# Redesigning a minibinder against Dscam1

The target is a fibronectin type-III domain of the Drosophila melanogaster cell adhesion molecule Dscam1.

Target sequence: MPYALKVLDKSGRSVQLSWAQPYDGNSPLDRYIIEFKRSRASWSEIDRVIVPGHTTEAQVQKLSPATTYNIRIVAENAIGTSQSSEAVTIITAEE

Starting binder: PSYDEVYRTTERLFRKIQREGRLSEADKRLIRRLIREIEQNPEYRNDEDLRIARNTFRQMLAES

The predicted pose of the binder on its target:
Amino acid sequence: MPYALKVLDKSGRSVQLSWAQPYDGNSPLDRYIIEFKRSRASWSEIDRVIVPGHTTEAQVQKLSPATTYNIRIVAENAIGTSQSSEAVTIITAEE
Amino acid sequence: PSYDEVYRTTERLFRKIQREGRLSEADKRLIRRLIREIEQNPEYRNDEDLRIARNTFRQMLAES
Repeated sequence: MPYALKVLDKSGRSVQLSWAQPYDGNSPLDRYIIEFKRSRASWSEIDRVIVPGHTTEAQVQKLSPATTYNIRIVAENAIGTSQSSEAVTIITAEE
Repeated sequence: PSYDEVYRTTERLFRKIQREGRLSEADKRLIRRLIREIEQNPEYRNDEDLRIARNTFRQMLAES
């Protein structure tokens, strides 16, 4: 559903993301759910950041420095939750 | 190369690119080699973490 997930900027504990808004199929988006985990960890124990459905950028905060994360994003509307975007790999900066 | 070697090479390269802010020609050659190694080995191709790293590298190449 969401696509073109990109990292715009990073620091030791945060990352700025952008994405392309999907076609809503006549059901306006309620929210996006940014899902992230440490690389090699299970998606079953992920963290989430929720942002409004009109948003195409967000910052994920409180990350560990010098750590590899996998990040993906799903969209949610009244009907349900979309398939996630392609995930991306990022490494936070050292402090 | 072993799984650990491939995985650590992806991390080292991501870290280098982040530090430098661009892709060198040597980086691009290494990225292409890593992608081939991941795709040719079914274990690596089906590994979620290596697949995500591969896809991220493909985005970087397309934007360079």

All structures and binding outcomes here are computed predictions, not measurements.

## 1. Glu48→Ala/Asn55→Gly

The first candidate trims two side chains on binder helix 4. Glu48 lies against target Trp43 and hydrogen-bonds to it, while Asn55 hydrogen-bonds to target Glu86. For this variant, the predicted strength of binding shrinks, so the starting binder remains the working design. No reliable pose emerges, but neither replacement can make those side-chain bonds, and glycine may also loosen the helix.

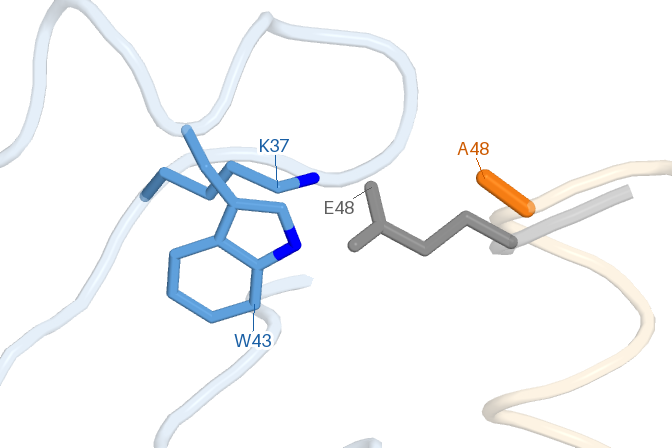
Glu48→Ala near target Lys37 and Trp43, with the old side chain gray, the new one orange and target residues blue. In every panel, a dashed line is a polar contact in that particular model; only those that persist from model to model count as bonds in the text.

## 2. Tyr7→His/Phe14→Asn/Asp49→Asn

On helix 1, Tyr7 hydrogen-bonds to target Ser39 and leans on Arg40, while Phe14 covers target Thr89 and Ile91. On helix 4, Asp49 forms a salt bridge with target Lys37 and hydrogen-bonds to Asn70 and the Arg40 backbone. Should these swaps be adopted, the target is expected to be held far more weakly. The binder's placement is uncertain; losing hydrophobic cover and a charge pair together is a plausible cause.

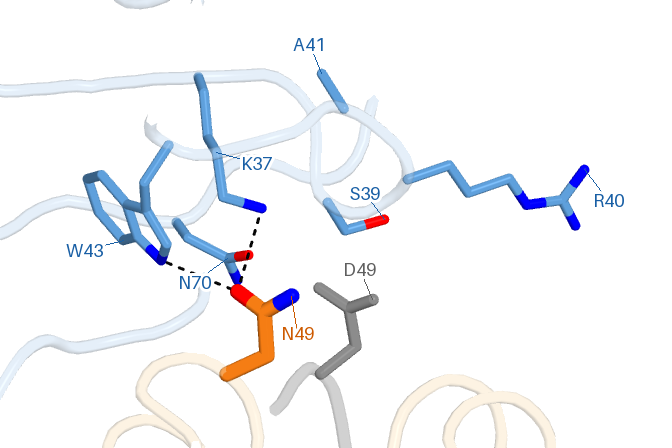
Asp49→Asn among target Lys37, Arg40 and Asn70.

## 3. Tyr7→Leu/Asp49→Trp/Asn55→His

These swaps replace Tyr7 and Asp49, which both touch target Arg40, and Asn55, the partner of target Glu86. If the binder undergoes them, its complex is predicted to form less readily. Without a trustworthy pose, I can only suspect that the new side chains fail to repay the polar bonds they replace.

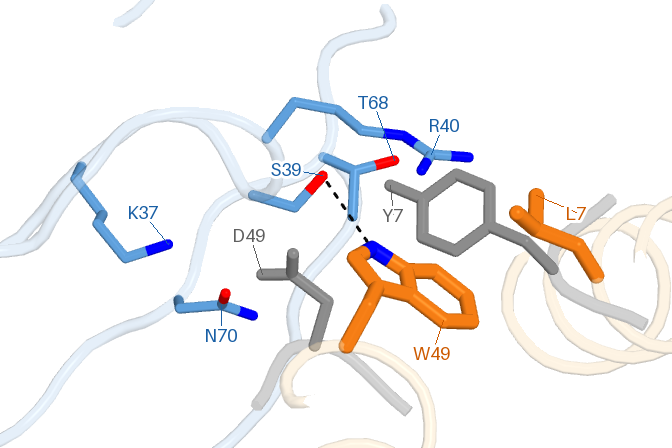
Asp49→Trp and Tyr7→Leu near target Lys37, Ser39 and Arg40.

## 4. Tyr7→Glu/Gln18→Tyr/Asp49→Pro

The same pair beside target Arg40 changes, along with Gln18, which rests on target Lys10 from helix 1. In summary, the prediction is a large setback. The model settles on no clear arrangement. Proline lacks a backbone amide hydrogen and may disturb helix 4, though its effect is not isolated.

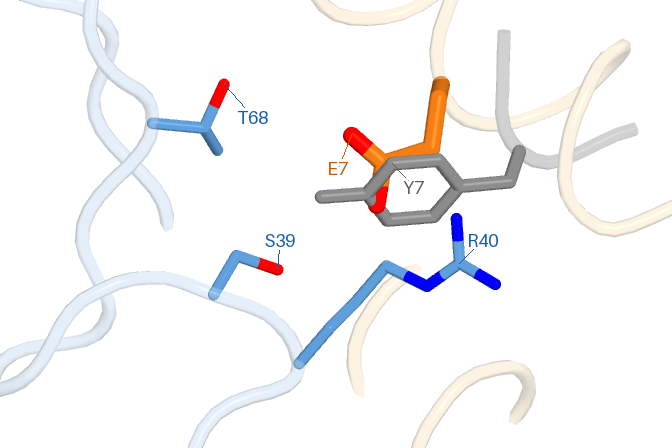
Tyr7→Glu, overlaid on the working design's pose, near target Ser39, Arg40 and Thr68.

## 5. Tyr7→Asp/Glu48→Asp/Ile52→Leu

Ile52, on helix 4, nestles among target Asn70, Ala87, Val88 and Thr89. Tyr7 meets target Ser39 and Arg40, and Glu48 meets target Trp43. After these swaps, the modelled interface is plausibly much less stable. New contacts cannot be assigned, but removing the ring at position 7 or moving the branch point at 52 could spoil the fit.

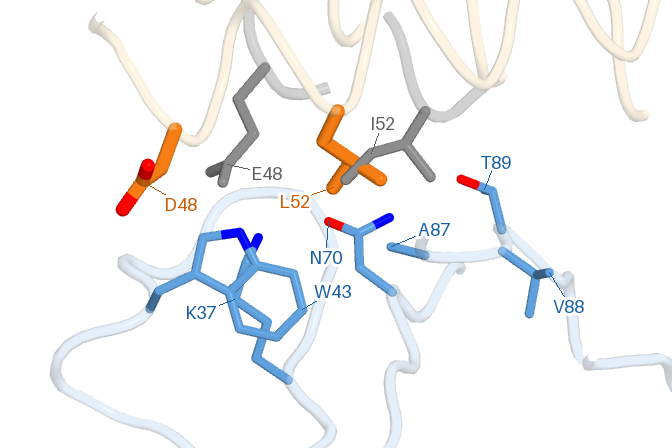
Ile52→Leu and Glu48→Asp with target Trp43, Asn70 and Val88.

## 6. Phe14→Leu/Gln18→Asn

Both swaps shrink helix 1 side chains: Phe14 over target Thr89 and Ile91, and Gln18 against target Lys10. Following them, the target is predicted to be bound better than by the working design, and both carry forward.

Leu14 gives up Thr89 but keeps Ile91, and Asn18 hydrogen-bonds to Lys10 and the Ile91 backbone. Binder Arg15 takes over from Glu11 against target Ile91, and binder Thr56 settles onto target Thr89. The shorter amide probably suits the polar groups of these strands, perhaps helped by a smaller neighbour.

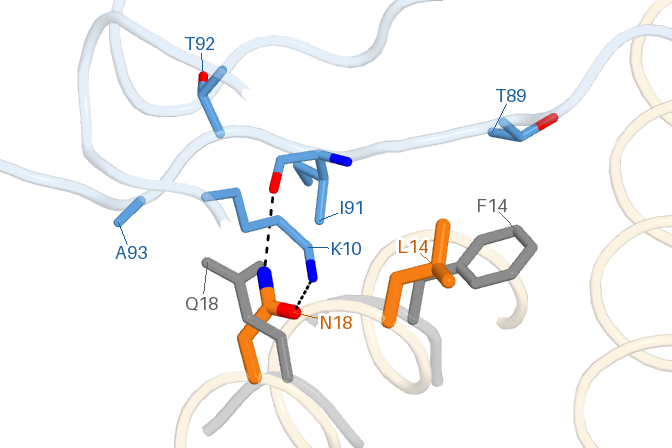
Gln18→Asn and Phe14→Leu beside target Lys10, Thr89 and Ile91.

## 7. Arg15→Tyr/Asn18→Gln/Asp49→Trp

Arg15 and Asn18 now both engage target Ile91, while Asp49 still pairs with target Lys37. For this variant, computed binding strength falls sharply. There is no dependable pose to inspect. Glutamine lacked asparagine's hydrogen bonds in the starting binder, so restoring it may contribute, as may the bulk of tryptophan.

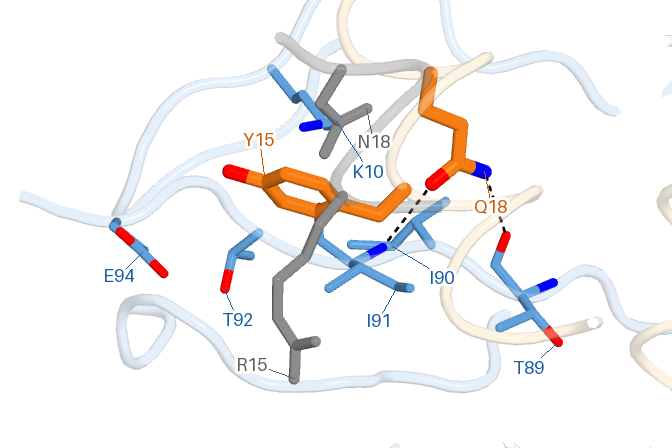
Asn18→Gln and Arg15→Tyr near target Lys10, Ile91 and Glu94.

## 8. Tyr7→Phe/Ile17→Val/Glu48→Asp

Tyr7 hydrogen-bonds to target Ser39 and Glu48 to target Trp43; Ile17, on helix 1, has no lasting target contact. With these swaps adopted, the model has the target held far more weakly.

Phe7 loses steady contact and Asp48 only grazes Trp43. Binder Asp49 also lets go of target Lys37 and the Arg40 backbone. This suggests a loosened grip around the target's Ser39–Trp43 loop, which new contacts from binder Leu14, Ile52 and Thr56 do not offset.

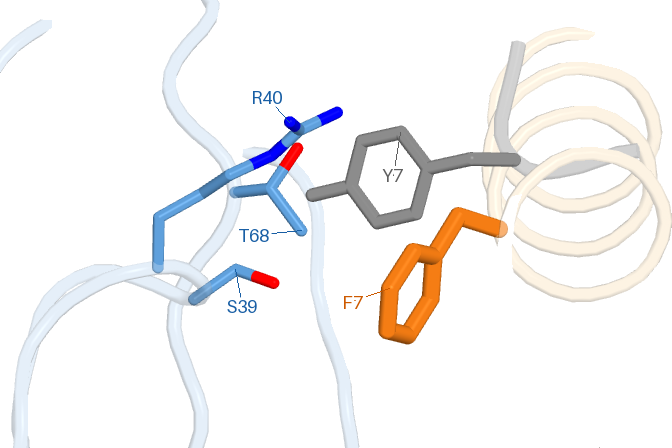
Tyr7→Phe with target Ser39, Arg40 and Thr68.

## 9. Glu11→Leu/Glu48→Ile/Asp49→Gln

This candidate removes three acids: Glu11 on helix 1, hydrogen-bonded to target Thr68, and Glu48 and Asp49, partners of target Trp43 and Lys37. With these changes, the complex is expected to form much less readily. The docking is unresolved, though giving up so much polar bonding at once is a likely cost.

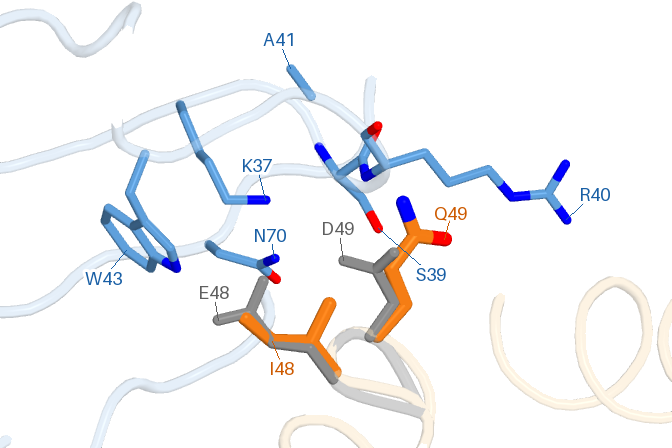
Asp49→Gln and Glu48→Ile, overlaid on the working design's pose, near target Lys37, Arg40 and Trp43.

## 10. Tyr7→Trp/Glu48→Leu/Asp49→Ser

All three old residues hydrogen-bond to one target loop, at Ser39, Trp43 and the Arg40 backbone respectively. The computed verdict is a large setback. No convincing complex appears, but leucine has no polar group to offer Trp43, and serine may be too short to stand in for aspartate.

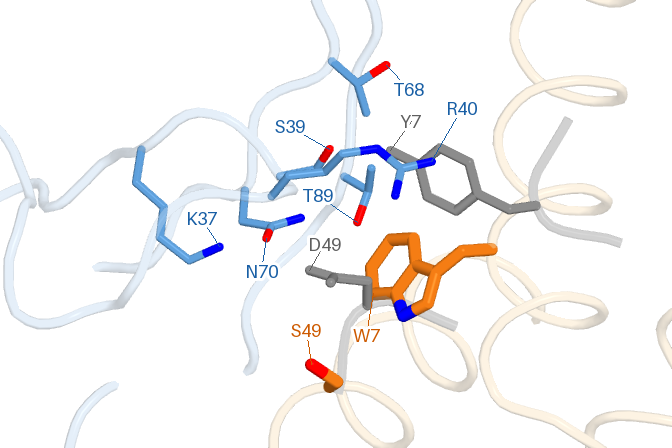
Tyr7→Trp and Asp49→Ser near target Lys37, Ser39 and Arg40.

## 11. Tyr7→Phe/Asp49→Ile/Gln59→Arg

Tyr7 bonds to target Ser39, and Asp49 to target Lys37, Arg40 and Asn70. Further along helix 4, Gln59 hydrogen-bonds to the backbone of target Leu5. The predicted interface after these swaps is plausibly more stable, and all three join the working design.

Phe7 and Ile49 both press against target Ser39 and Arg40, with Phe7 also reaching Thr68. Arg59 forms a salt bridge with target Glu86 and bonds to the Ala87 backbone. Binder Glu11 gains packing against target Thr68 and Ile91, while Ile52 and Ala53 release target Thr89. Nonpolar packing can apparently replace the polar network at the loop, though the new charge pair may share the credit. Phe7 made no steady contact in candidate 8, so its fit seems to depend on its neighbours.

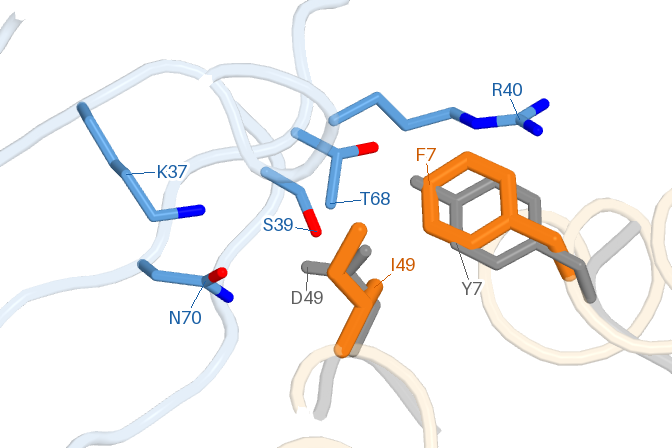
Asp49→Ile and Tyr7→Phe with target Ser39, Arg40 and Thr68.

## 12. Thr56→Ser/Glu63→Thr

On helix 4, Thr56 hydrogen-bonds to the backbone of target Thr89, and Glu63 just brushes target Lys6. Following these swaps, the target is predicted to be bound far worse than by the working design. Ser56 keeps the bond and Thr63 has no steady partner, so the contacts do not explain a drop this large.

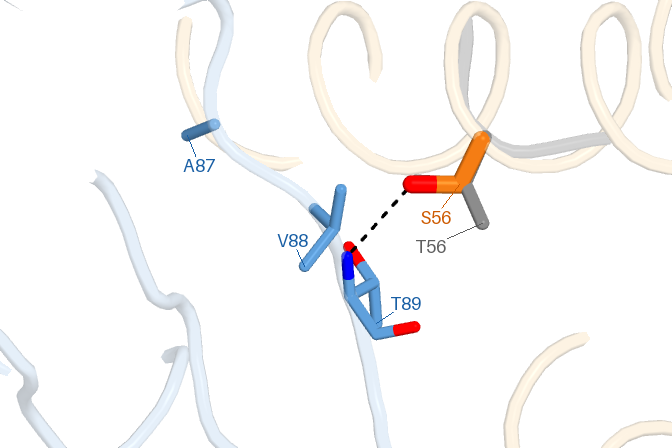
Thr56→Ser beside target Ala87, Val88 and Thr89.

## 13. Ile49→Leu/Arg59→Ser

Ile49 rests on target Ser39 and Arg40, while Arg59 holds target Glu86 and Ala87. For this variant, modelled binding strength shrinks greatly. Leu49 keeps only Ser39, Ser59 has no lasting contact, and binder Phe7 slips off target Ser39 and Thr68. Isoleucine's shape may support the neighbouring packing, but that cannot be separated from the loss of arginine.

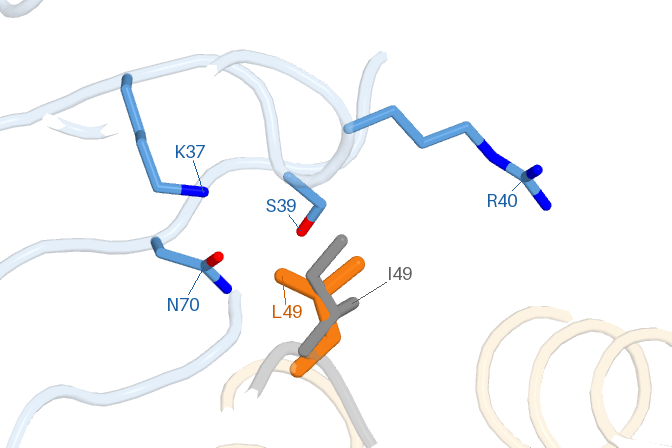
Ile49→Leu near target Ser39, Arg40 and Asn70.

## 14. Thr10→Ile/Leu30→Glu/Glu48→Asp

Neither Thr10 on helix 1 nor Leu30 on helix 2 steadily touches the target; Glu48 hydrogen-bonds to target Trp43. Should these swaps be adopted, the target is expected to be held more tightly, so all three carry forward.

Ile10 and Glu30 stay off the interface, and Asp48 keeps the Trp43 bond. The backbone of binder Ala53 regains target Thr89, and Arg59 bonds to the target's Leu5 backbone. The helices may sit subtly differently, but no single swap can be credited, and Asp48 also appeared in two candidates that fared poorly.

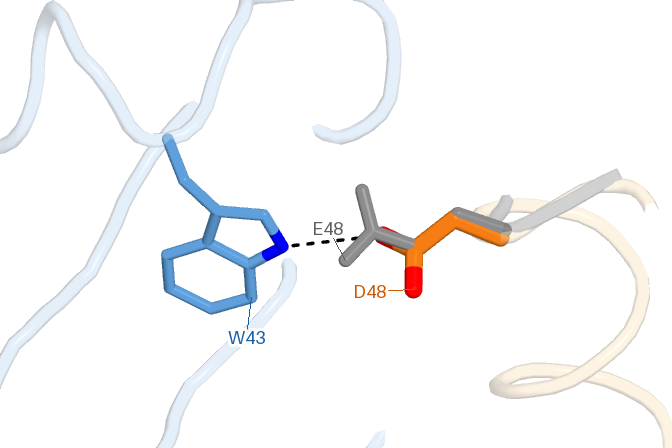
Glu48→Asp beside target Trp43.

## 15. Leu14→Phe/Asn18→Met/Ile49→Asp

Leu14 touches target Ile91, Asn18 bonds to target Lys10 and Ile91, and Ile49 lies on target Ser39 and Arg40. If the binder undergoes these swaps, its complex is predicted to form far less readily.

Phe14 and Asp49 recover their original contacts. Met18 touches target Lys10 and Ala93 without hydrogen bonding, and Arg59 loses target Leu5. Losing asparagine's bonds may matter, and aspartate's polar network may not repay the cost of shedding its water.

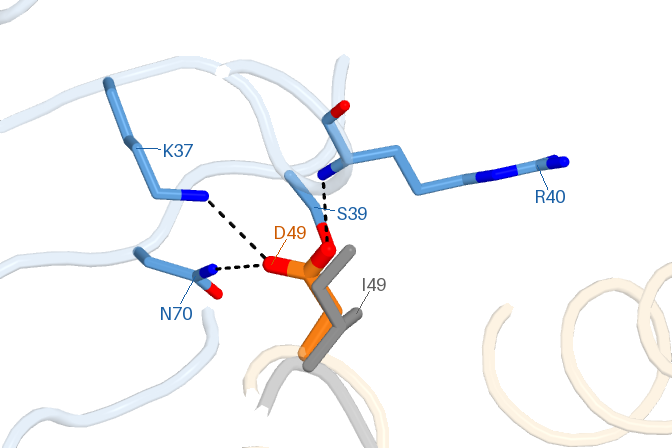
Ile49→Asp among target Lys37, Arg40 and Asn70.

## 16. Asp4→Glu/Phe7→Asp/Ile49→Glu

These positions surround target Arg40: Asp4, on helix 1, forms a salt bridge with it, while Phe7 and Ile49 lie against it. The prediction amounts to a large setback.

Glu4 disengages, although binder Asp7 and Asp47 now pair with Arg40, and Glu49 with target Lys37. Binder Tyr3 loses its packing against Arg40, as does Ile52 against target Asn70. Salt bridges, which compete with water, seem a poor substitute for that packing.

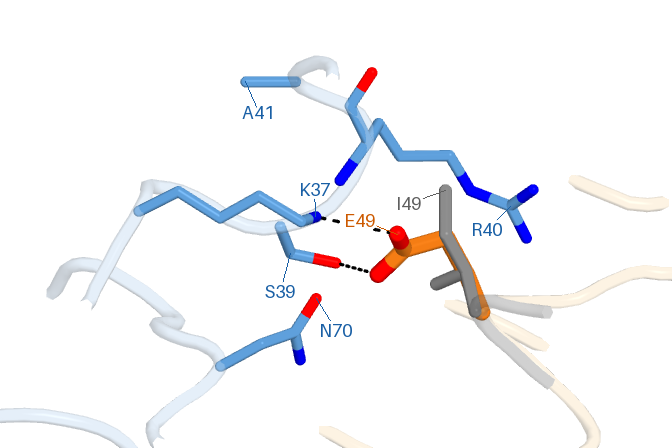
Ile49→Glu with target Lys37, Ser39 and Arg40.

## 17. Tyr3→Glu/Arg15→Glu/Arg51→Met

On helix 1, Tyr3 leans on target Arg40 and Arg15 on target Ile91; on helix 4, Arg51 pairs with target Glu86. The computed interface after these swaps is plausibly far less stable. Its geometry is uncertain, but methionine cannot keep the salt bridge, and Glu15 might repel nearby target Glu94.

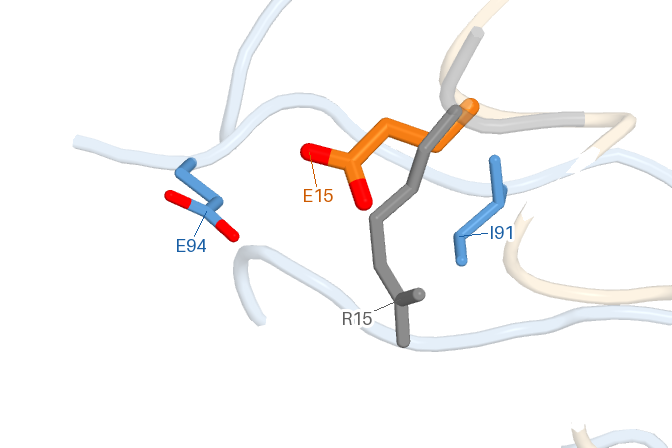
Arg15→Glu, overlaid on the working design's pose, near target Ile91 and Glu94.

## 18. Asp4→Ile/Arg15→Tyr/Glu63→Ile

Asp4 pairs with target Arg40, Arg15 lies on target Ile91, and Glu63 skims target Lys6. Following these swaps, the target is expected to be bound far worse than by the working design. The binder cannot be placed reliably. Removing the charge at position 4 is one plausible cause, and a rigid ring at 15 is another.

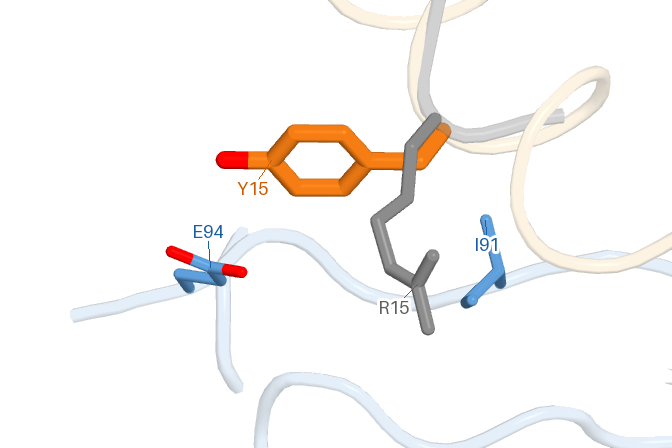
Arg15→Tyr, overlaid on the working design's pose, near target Ile91 and Glu94.

## The best design and what the target wants

Candidate 14 is the best overall and is predicted to bind far better than the start. It carries Tyr7→Phe/Thr10→Ile/Phe14→Leu/Gln18→Asn/Leu30→Glu/Glu48→Asp/Asp49→Ile/Gln59→Arg.

Final sequence: PSYDEVFRTIERLLRKINREGRLSEADKREIRRLIREIEQNPEYRNDDILRIARNTFRRMLAES

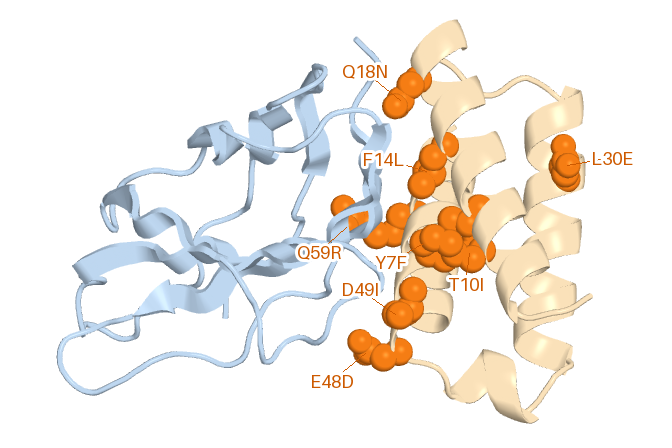
The final complex, with the target pale blue, the binder pale orange and side chains that differ from the start as orange spheres.

Around the target's Ser39 and Arg40, the predictions favor close packing from aromatic residues at binder positions 3 and 7 and isoleucine at 49. Acids flank this patch, with Asp4 meeting target Arg40 and Asp48 meeting target Trp43.

Along the strands, they favor binder Glu11 bonded to target Thr68, Leu14 and Arg15 against target Ile91, and a short amide at 18 to reach target Lys10 and the Ile91 backbone. On helix 4, they favor Ile52 against target Asn70, Ala87 and Val88, hydrogen bonds from Thr56 and the Ala53 backbone to target Thr89, and arginines at 51 and 59 for target Glu86 and the Leu5 backbone.

The predictions disfavor combinations that trade the packing around target Arg40 for extra acids, lengthen binder residue 18, or replace Asp4, Arg15, Thr56 or Arg59. Because every candidate changes several residues, these preferences apply to sets of side chains, and a swap that fares poorly in one setting can belong to an improvement in another.